A minibinder for a DUF86 domain-containing protein

The target is a DUF86 domain-containing protein from Pseudonocardiales, or possibly one domain of it. Its largely helical site joins a hydrophobic patch to a polar, arginine-rich surface.

Target sequence: MVDQERLDRLLDRVASDLKVLAGYHAAGDLLDDPIRLAAVKYHFITAIEGCTRIAHHIIASEGWRIAESNADAVRALGAQSVVLVPTAEAVARAVGLRNVLVHEYVDVDDGRVRDNLERLTDFEAFVSQVAAWSID

Starting binder, with 68 residues and two helices: MSEELKKYIIMAIIFALLFAKYAEEYDEADEEDDDNEEERKVIRAEMLEYLEKAMEALEKVLELIEQQ

The predicted pose of the binder on its target:
Amino acid sequence: MVDQERLDRLLDRVASDLKVLAGYHAAGDLLDDPIRLAAVKYHFITAIEGCTRIAHHIIASEGWRIAESNADAVRALGAQSVVLVPTAEAVARAVGLRNVLVHEYVDVDDGRVRDNLERLTDFEAFVSQVAAWSID
Amino acid sequence: MSEELKKYIIMAIIFALLFAKYAEEYDEADEEDDDNEEERKVIRAEMLEYLEKAMEALEKVLELIEQQ
């Protein structure tokens, strides 16, 4: 059985990151300001890690097979219909962005960060679908 | 200031902030005494990794300053 209070806190933290990211996206001019770009990178790292922690929490609470990676954990939510498969795939691919941001920070392609800002709706869908699943 | 130096300064700051965030989350998880011992291990490992990366970036900053 999922711990609803913990799940709600994890969802709220991701939602908060997404609101901040949406604000930076709406402001524009990201690539011209290294401080705004750094803030976006920070919030993507925390948002994506929040999504993977949600996935691992649900897998453990439901007694499903332990995922071998963070991306596999997110994809398992699609396979188990916690979220739609396209939503799970989009967020699982974002695990790759987080890995590059954490392990190759100086060399990350900033265009990739901007491209992910164009797809915030995928993360918003993940949060919404998990929340709906948890109260079903 | 070189672009390389700027990048490592920003990296040091970002990973120090990530360390601080996960240190706070680790304290919250421990305080609540929940049954997520495995999650607490993951949080601790990530916060310590972020501290290490912040220190590595800072060492690079000092190296680049000395080369000026």
């Amino acid at each position: 059985m999922v711990d609803q209070e913990r799940l709600d806190r994890l969802l709220d933290r991701v939602a908060s990151d997404l609101k901040v990211l949406a604000g930076y996206h709406a402001a524009g001019d990201l690539l011209d300001d290294p401080i705004r770009l750094a803030a976006v990178k920070y919030h993507f790292i925390t948002a994506i890690e929040g999504c993977t922690r949600i996935a691992h929490h649900i897998i453990a609470s439901e007694g499903w097979r332990i995922a071998e990676s963070n991306a596999d954990a997110v994809r398992a939510l699609g396979a188990q219909s916690v979220v739609l498969v396209p939503t799970a795939e989009a967020v699982a691919r974002a695990v790759g962005l987080r890995n590059v941001l954490v392990h190759e920070y100086v060399d990350v392609d900033d265009g990739r960060v901007r491209d992910n800002l164009e797809r915030l709706t995928d993360f918003e869908a993940f949060v919404s679908q998990v929340a709906a699943w948890s109260i079903d | 200031m070189s672009e390389e130096l700027k990048k490592y300064i920003i990296m040091a700051i970002i990973f120090a902030l990530l360390f601080a965030k996960y240190a706070e989350e680790y304290d919250e998880a421990d305080e609540e005494d929940d049954d997520n011992e495995e999650e607490r291990k993951v949080i601790r490992a990530e916060m310590l990794e972020y501290l290490e990366k912040a220190m590595e970036a800072l060492e690079k900053v000092l190296e680049l300053i000395e080369q000026q």

The binder's first helix covers target Tyr42, Val102, Tyr105 and Val106, while its acidic residues face target Arg6, Arg13 and Arg53. Every structure here, like every gain, loss or lack of change, is computed rather than measured. Each round alters the reference, the best design so far, and its mutations are kept only if they improve on it.

1. Aspartate in place of binder Glu28 leaves predicted affinity about level. The shorter side chain loses the salt bridge to target Arg13, which suggests that this pairing contributes little.

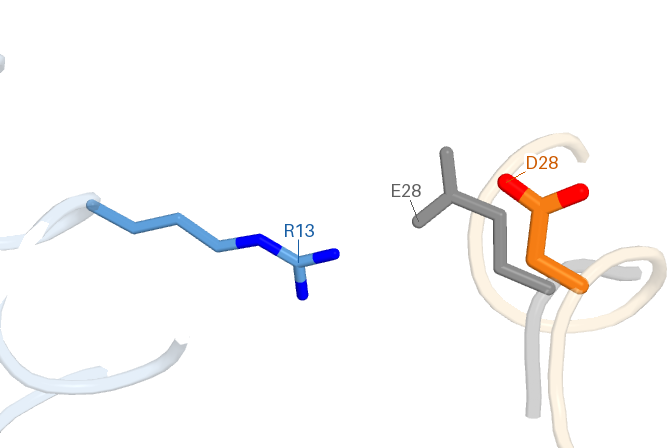
Aspartate (orange) in place of binder Glu28 (gray), with target Arg13 (blue). In every panel, a dashed line is a polar contact in that particular model; the text goes by what most predictions agree on, which may be fewer bonds.

2. With isoleucine in place of binder Lys7, methionine in place of Phe15 and tryptophan in place of Lys53, predicted affinity falls. The first two keep their partners, but tryptophan moves from target Val102 to His103, and binder Tyr22 loses its hydrogen bond to target Glu49. No single mutation can be blamed.

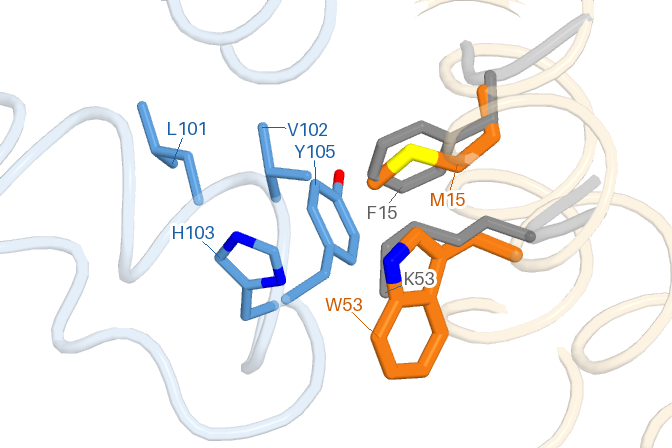
Methionine and tryptophan in place of binder Phe15 and Lys53, with target Val102, His103 and Tyr105.

3. Lysine in place of binder Tyr8, isoleucine in place of Met11 and tyrosine in place of Lys53 are together predicted to destabilize the complex. The new tyrosine reaches target His103, but position 8 nearly lets go of target Val106, and binder Phe15 leaves target Tyr105. Thinner hydrophobic coverage may be responsible.

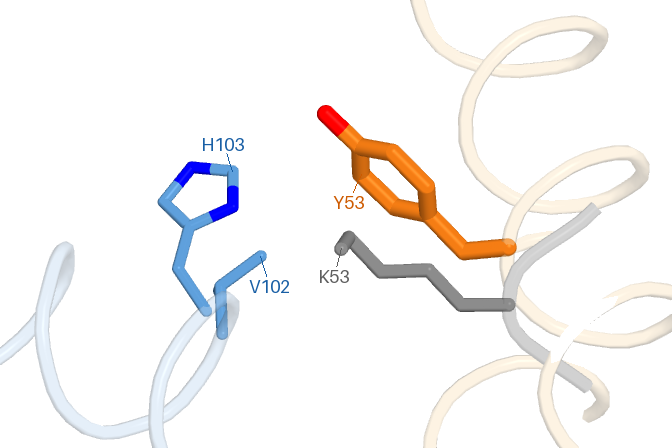
Tyrosine in place of binder Lys53, with target Val102 and His103.

4. Tryptophan in place of binder Ile43 scores about even with the reference. Either side chain lies against target Arg53, so the extra bulk seems to bring no net benefit.

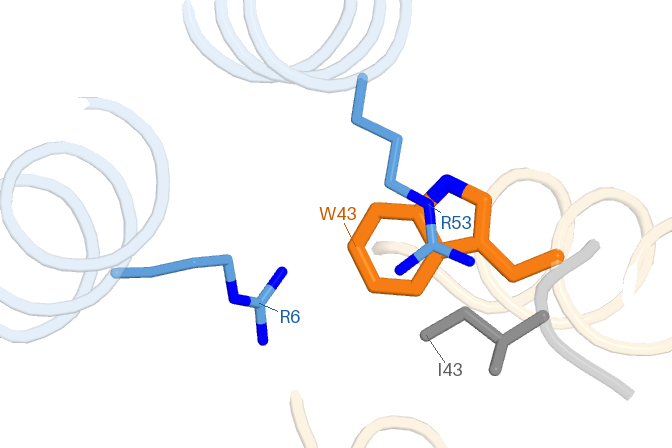
Tryptophan in place of binder Ile43, with target Arg6 and Arg53.

5. With asparagine in place of binder Tyr22, predicted affinity rises, and this design becomes the reference. Tyrosine rests against target Glu49 and hydrogen-bonds to it, whereas asparagine bonds to both target Glu49 and Arg53. A compact amide, able to donate and accept, plausibly suits these opposite charges better. The binder's second helix also gains contacts with target His56 and His57.

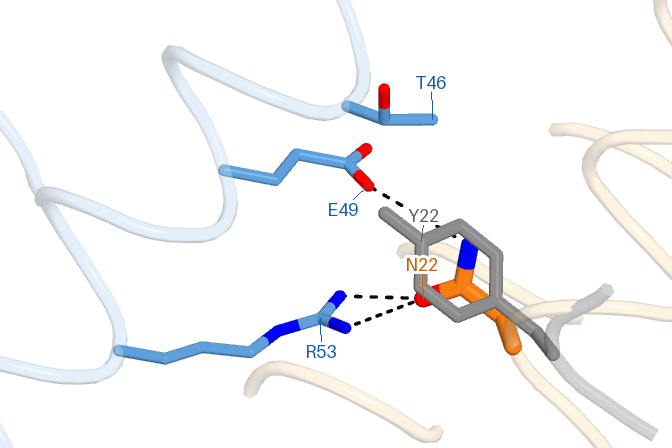
Asparagine in place of binder Tyr22, with target Thr46, Glu49 and Arg53.

6. Lysine in place of binder Tyr8 scores below the reference. It still touches target Val106, but binder Ile14 loses contact with target Tyr105. An aromatic ring probably covers this nonpolar surface better than a flexible, charged chain.

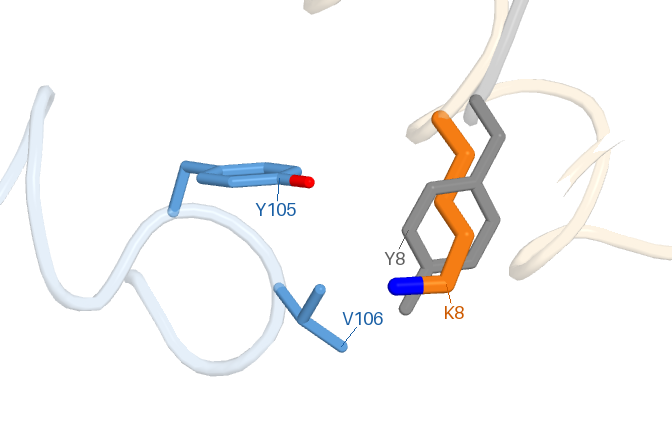
Lysine in place of binder Tyr8, with target Tyr105 and Val106.

7. Asparagine in place of binder Glu46 makes little difference to predicted affinity. It removes a negative charge beside target Glu49 and hydrogen-bonds to that residue and target Arg98. However, it gives up a salt bridge to target Arg53 and a hydrogen bond to target Asn70, so gains and losses may cancel.

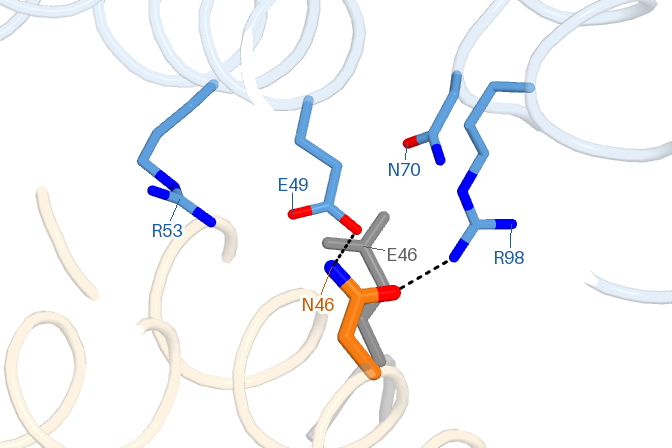
Asparagine in place of binder Glu46, with target Glu49, Arg53, Asn70 and Arg98.

8. Histidine in place of binder Lys21, lysine in place of Asp34 and asparagine in place of Glu46 are predicted to stabilize the complex, and all three enter the reference. Histidine keeps the contact with target Thr46, position 34 has no lasting partner before or after, and asparagine bonds as in round 7. Binder Leu17 gains packing with target Tyr42, and binder Glu25 with target Arg13 and Arg53. Since Asn46 alone is neutral, the gain appears to need at least one of its companions.

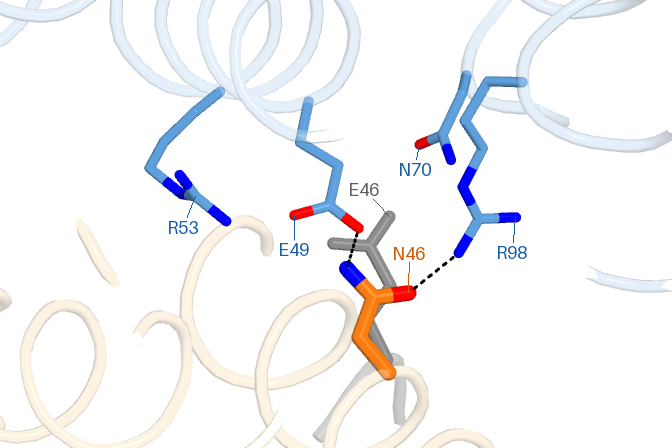
Asparagine in place of binder Glu46, amid target Glu49, Arg53, Asn70 and Arg98.

9. With glutamate in place of binder Lys7, predicted affinity is lower. Both residues touch target Val106, and the scattered contact changes elsewhere offer no clear explanation.

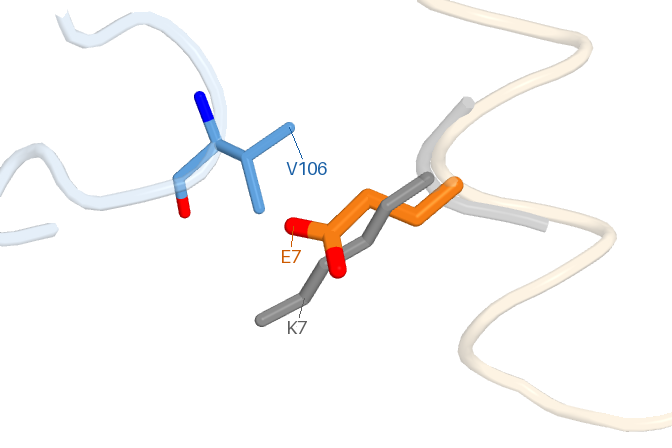
Glutamate in place of binder Lys7, with target Val106.

10. A design with methionine in place of binder Ile10, tryptophan in place of Glu38 and asparagine in place of Glu39 scores below the reference. Methionine settles against target Ala38, and tryptophan retains the contacts with target His56 and Ile66. Position 39 loses its salt bridge to target Arg6 and hydrogen bond to His57, a plausible cause that is not tested alone.

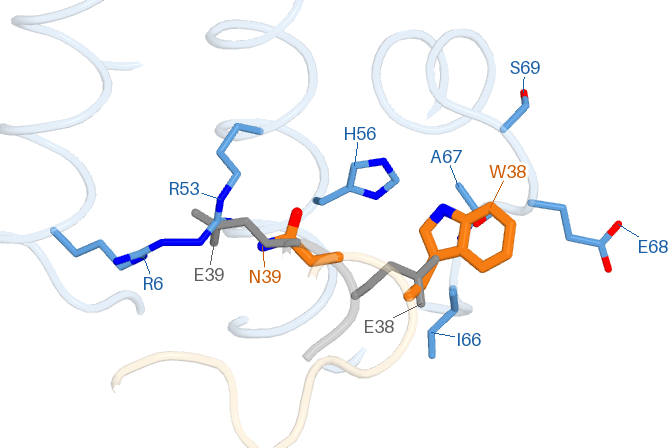
Tryptophan and asparagine in place of binder Glu38 and Glu39, with target Arg6, Arg53, His56 and Ile66.

11. Glutamate in place of binder Lys53 is predicted to destabilize the complex. Lysine hydrogen-bonds to the backbone of target His103. Glutamate still bonds to that residue and touches target Val102, but it cannot donate to a backbone carbonyl, which may explain the decline.

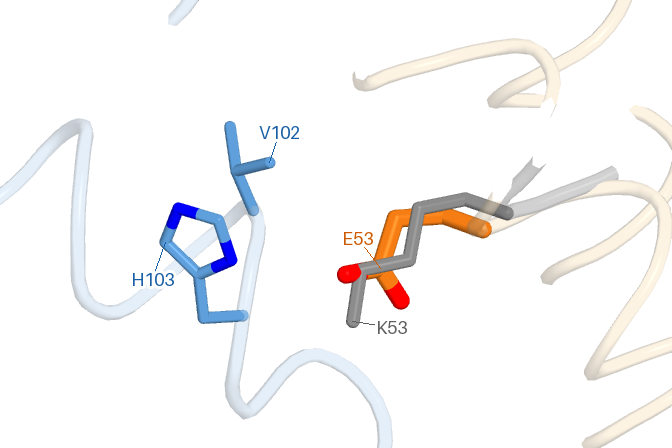
Glutamate in place of binder Lys53, with target Val102 and His103.

12. With leucine in place of binder Tyr50, predicted affinity holds about steady. Hydrogen bonds to target Glu49 and Arg98 disappear while contact with target Val102 survives, suggesting that nonpolar packing suffices here.

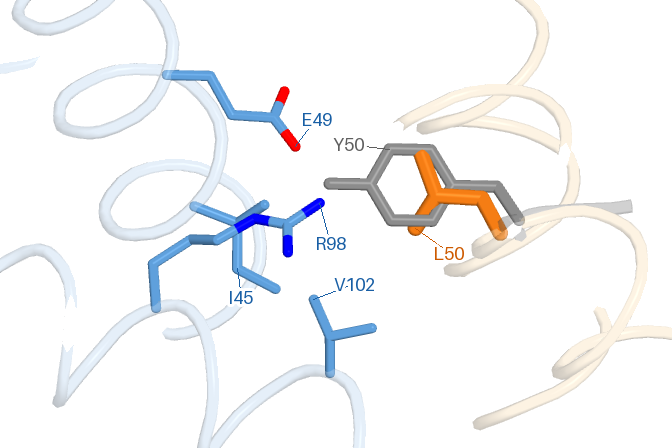
Leucine in place of binder Tyr50, with target Glu49, Arg98 and Val102.

13. Methionine in place of binder Phe15, lysine in place of Asp33 and isoleucine in place of Val61 together score about level with the reference. Methionine preserves packing against target Val102 and Tyr105, and position 61 stays off the interface. Lysine turns a like-charge encounter with target Asp3 into a salt bridge, without evident net benefit.

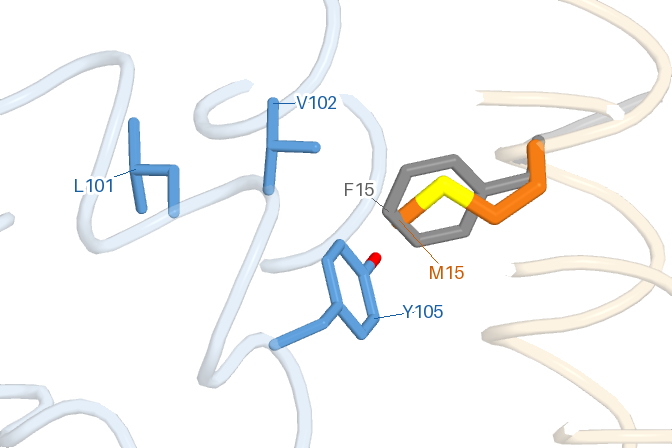
Methionine in place of binder Phe15, with target Leu101, Val102 and Tyr105.

14. Isoleucine in place of binder Leu62 leaves predicted affinity essentially unchanged. Neither of these similar residues makes lasting contact with the target.

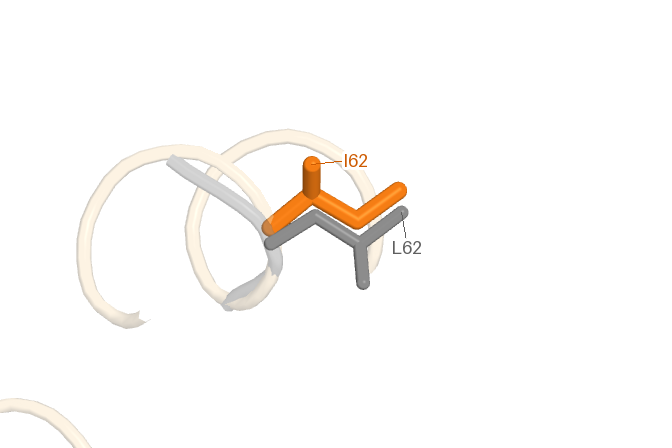
Isoleucine in place of binder Leu62, with no target residue near enough to draw.

15. With phenylalanine in place of binder Lys7, methionine in place of Leu18 and phenylalanine in place of Ala29, predicted affinity falls sharply. The new residues add packing with target Tyr105, Thr46 and Arg6, respectively, yet packing is lost between binder Ile14 and target Tyr105, and between binder Glu25 and target Arg13. Added bulk may disturb the fit, though the individual effects cannot be separated.

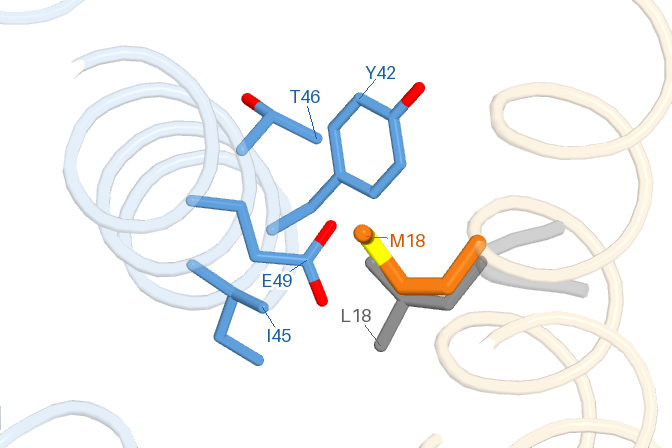
Methionine in place of binder Leu18, with target Tyr42, Ile45 and Thr46.

16. Aspartate in place of both binder Asn22 and Glu38, with alanine in place of Glu39, gives lower predicted affinity. Position 22 trades its hydrogen bonds for a negative charge beside target Glu49. Position 38 leaves target His56 and only grazes Ile66, while position 39 loses its partners altogether. Any of these could contribute.

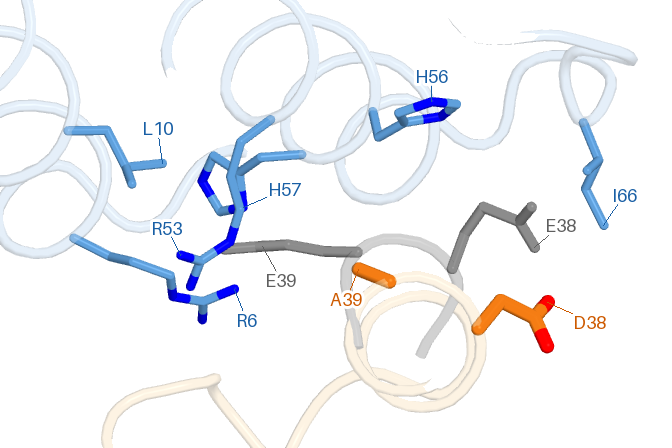
Aspartate and alanine in place of binder Glu38 and Glu39, with target Arg6, His56, His57 and Ile66.

17. Arginine in place of binder Glu25, asparagine in place of Glu39 and phenylalanine in place of Tyr50 are predicted to destabilize the complex. Arginine replaces a salt bridge with positive charge near target Arg13 and Arg53, and position 39 again loses target Arg6 and His57. Phenylalanine drops the tyrosine's hydrogen bonds, but round 12 suggests those are dispensable, making the charge changes the likelier cause.

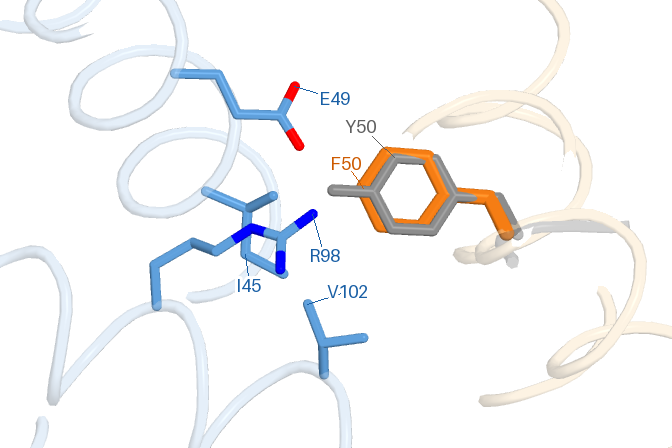
Phenylalanine in place of binder Tyr50, with target Glu49, Arg98 and Val102.

18. Alanine in place of binder Met11 scores about the same as the reference. Even a methyl group maintains contact with target Tyr105, so a long side chain seems unnecessary.

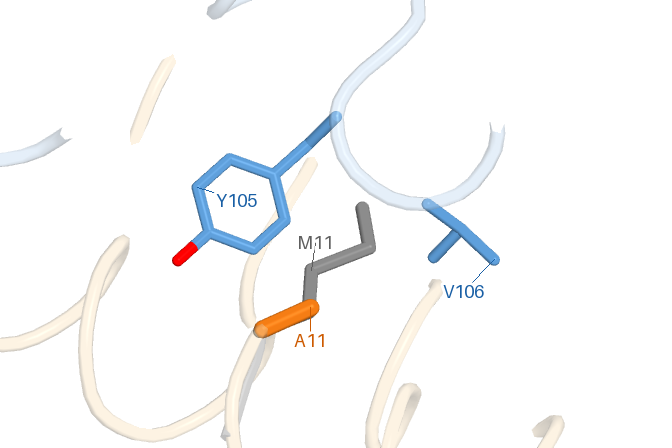
Alanine in place of binder Met11, with target Tyr105 and Val106.

The best design is that of round 8, which scores far above the start and has a confidently predicted interface. It carries histidine in place of Lys21, lysine in place of Asp34, and asparagine in place of both Tyr22 and Glu46.

Final binder: MSEELKKYIIMAIIFALLFAHNAEEYDEADEEDKDNEEERKVIRANMLEYLEKAMEALEKVLELIEQQ

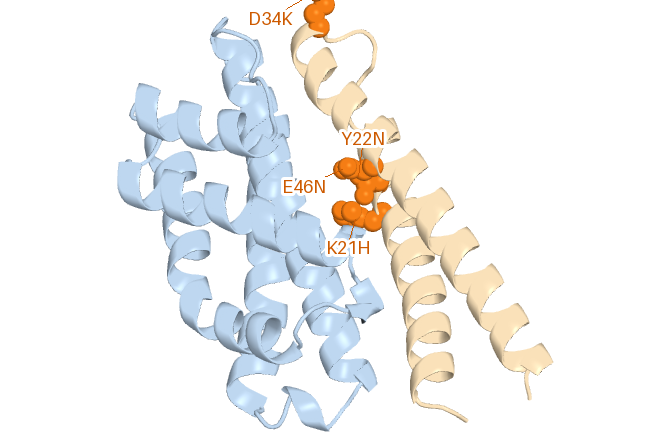
The final complex, with the target pale blue, the binder pale orange and the mutated side chains as orange spheres.

The predictions favor a nonpolar face on the binder's first helix, with Tyr8 against target Val106 and binder Ile14, Phe15, Leu17 and Leu18 spanning target Tyr42 and Tyr105. Beside it they favor a small neutral amide at binder position 22, linking target Glu49 and Arg53. Binder His21, Lys34 and Asn46 are supported as a group. Lysine is preferred to glutamate at binder positions 7 and 53. Acids at positions 25 and 39, facing target Arg13 and Arg6, appear worth keeping, although that evidence comes from combined mutations.

Binder positions 11, 28, 43, 50 and 62 each tolerate the single mutation tried. The predictions disfavor lysine at position 8 and, less certainly, negative charge at 22, positive charge at 25, and the combination of phenylalanines at 7 and 29 with methionine at 18.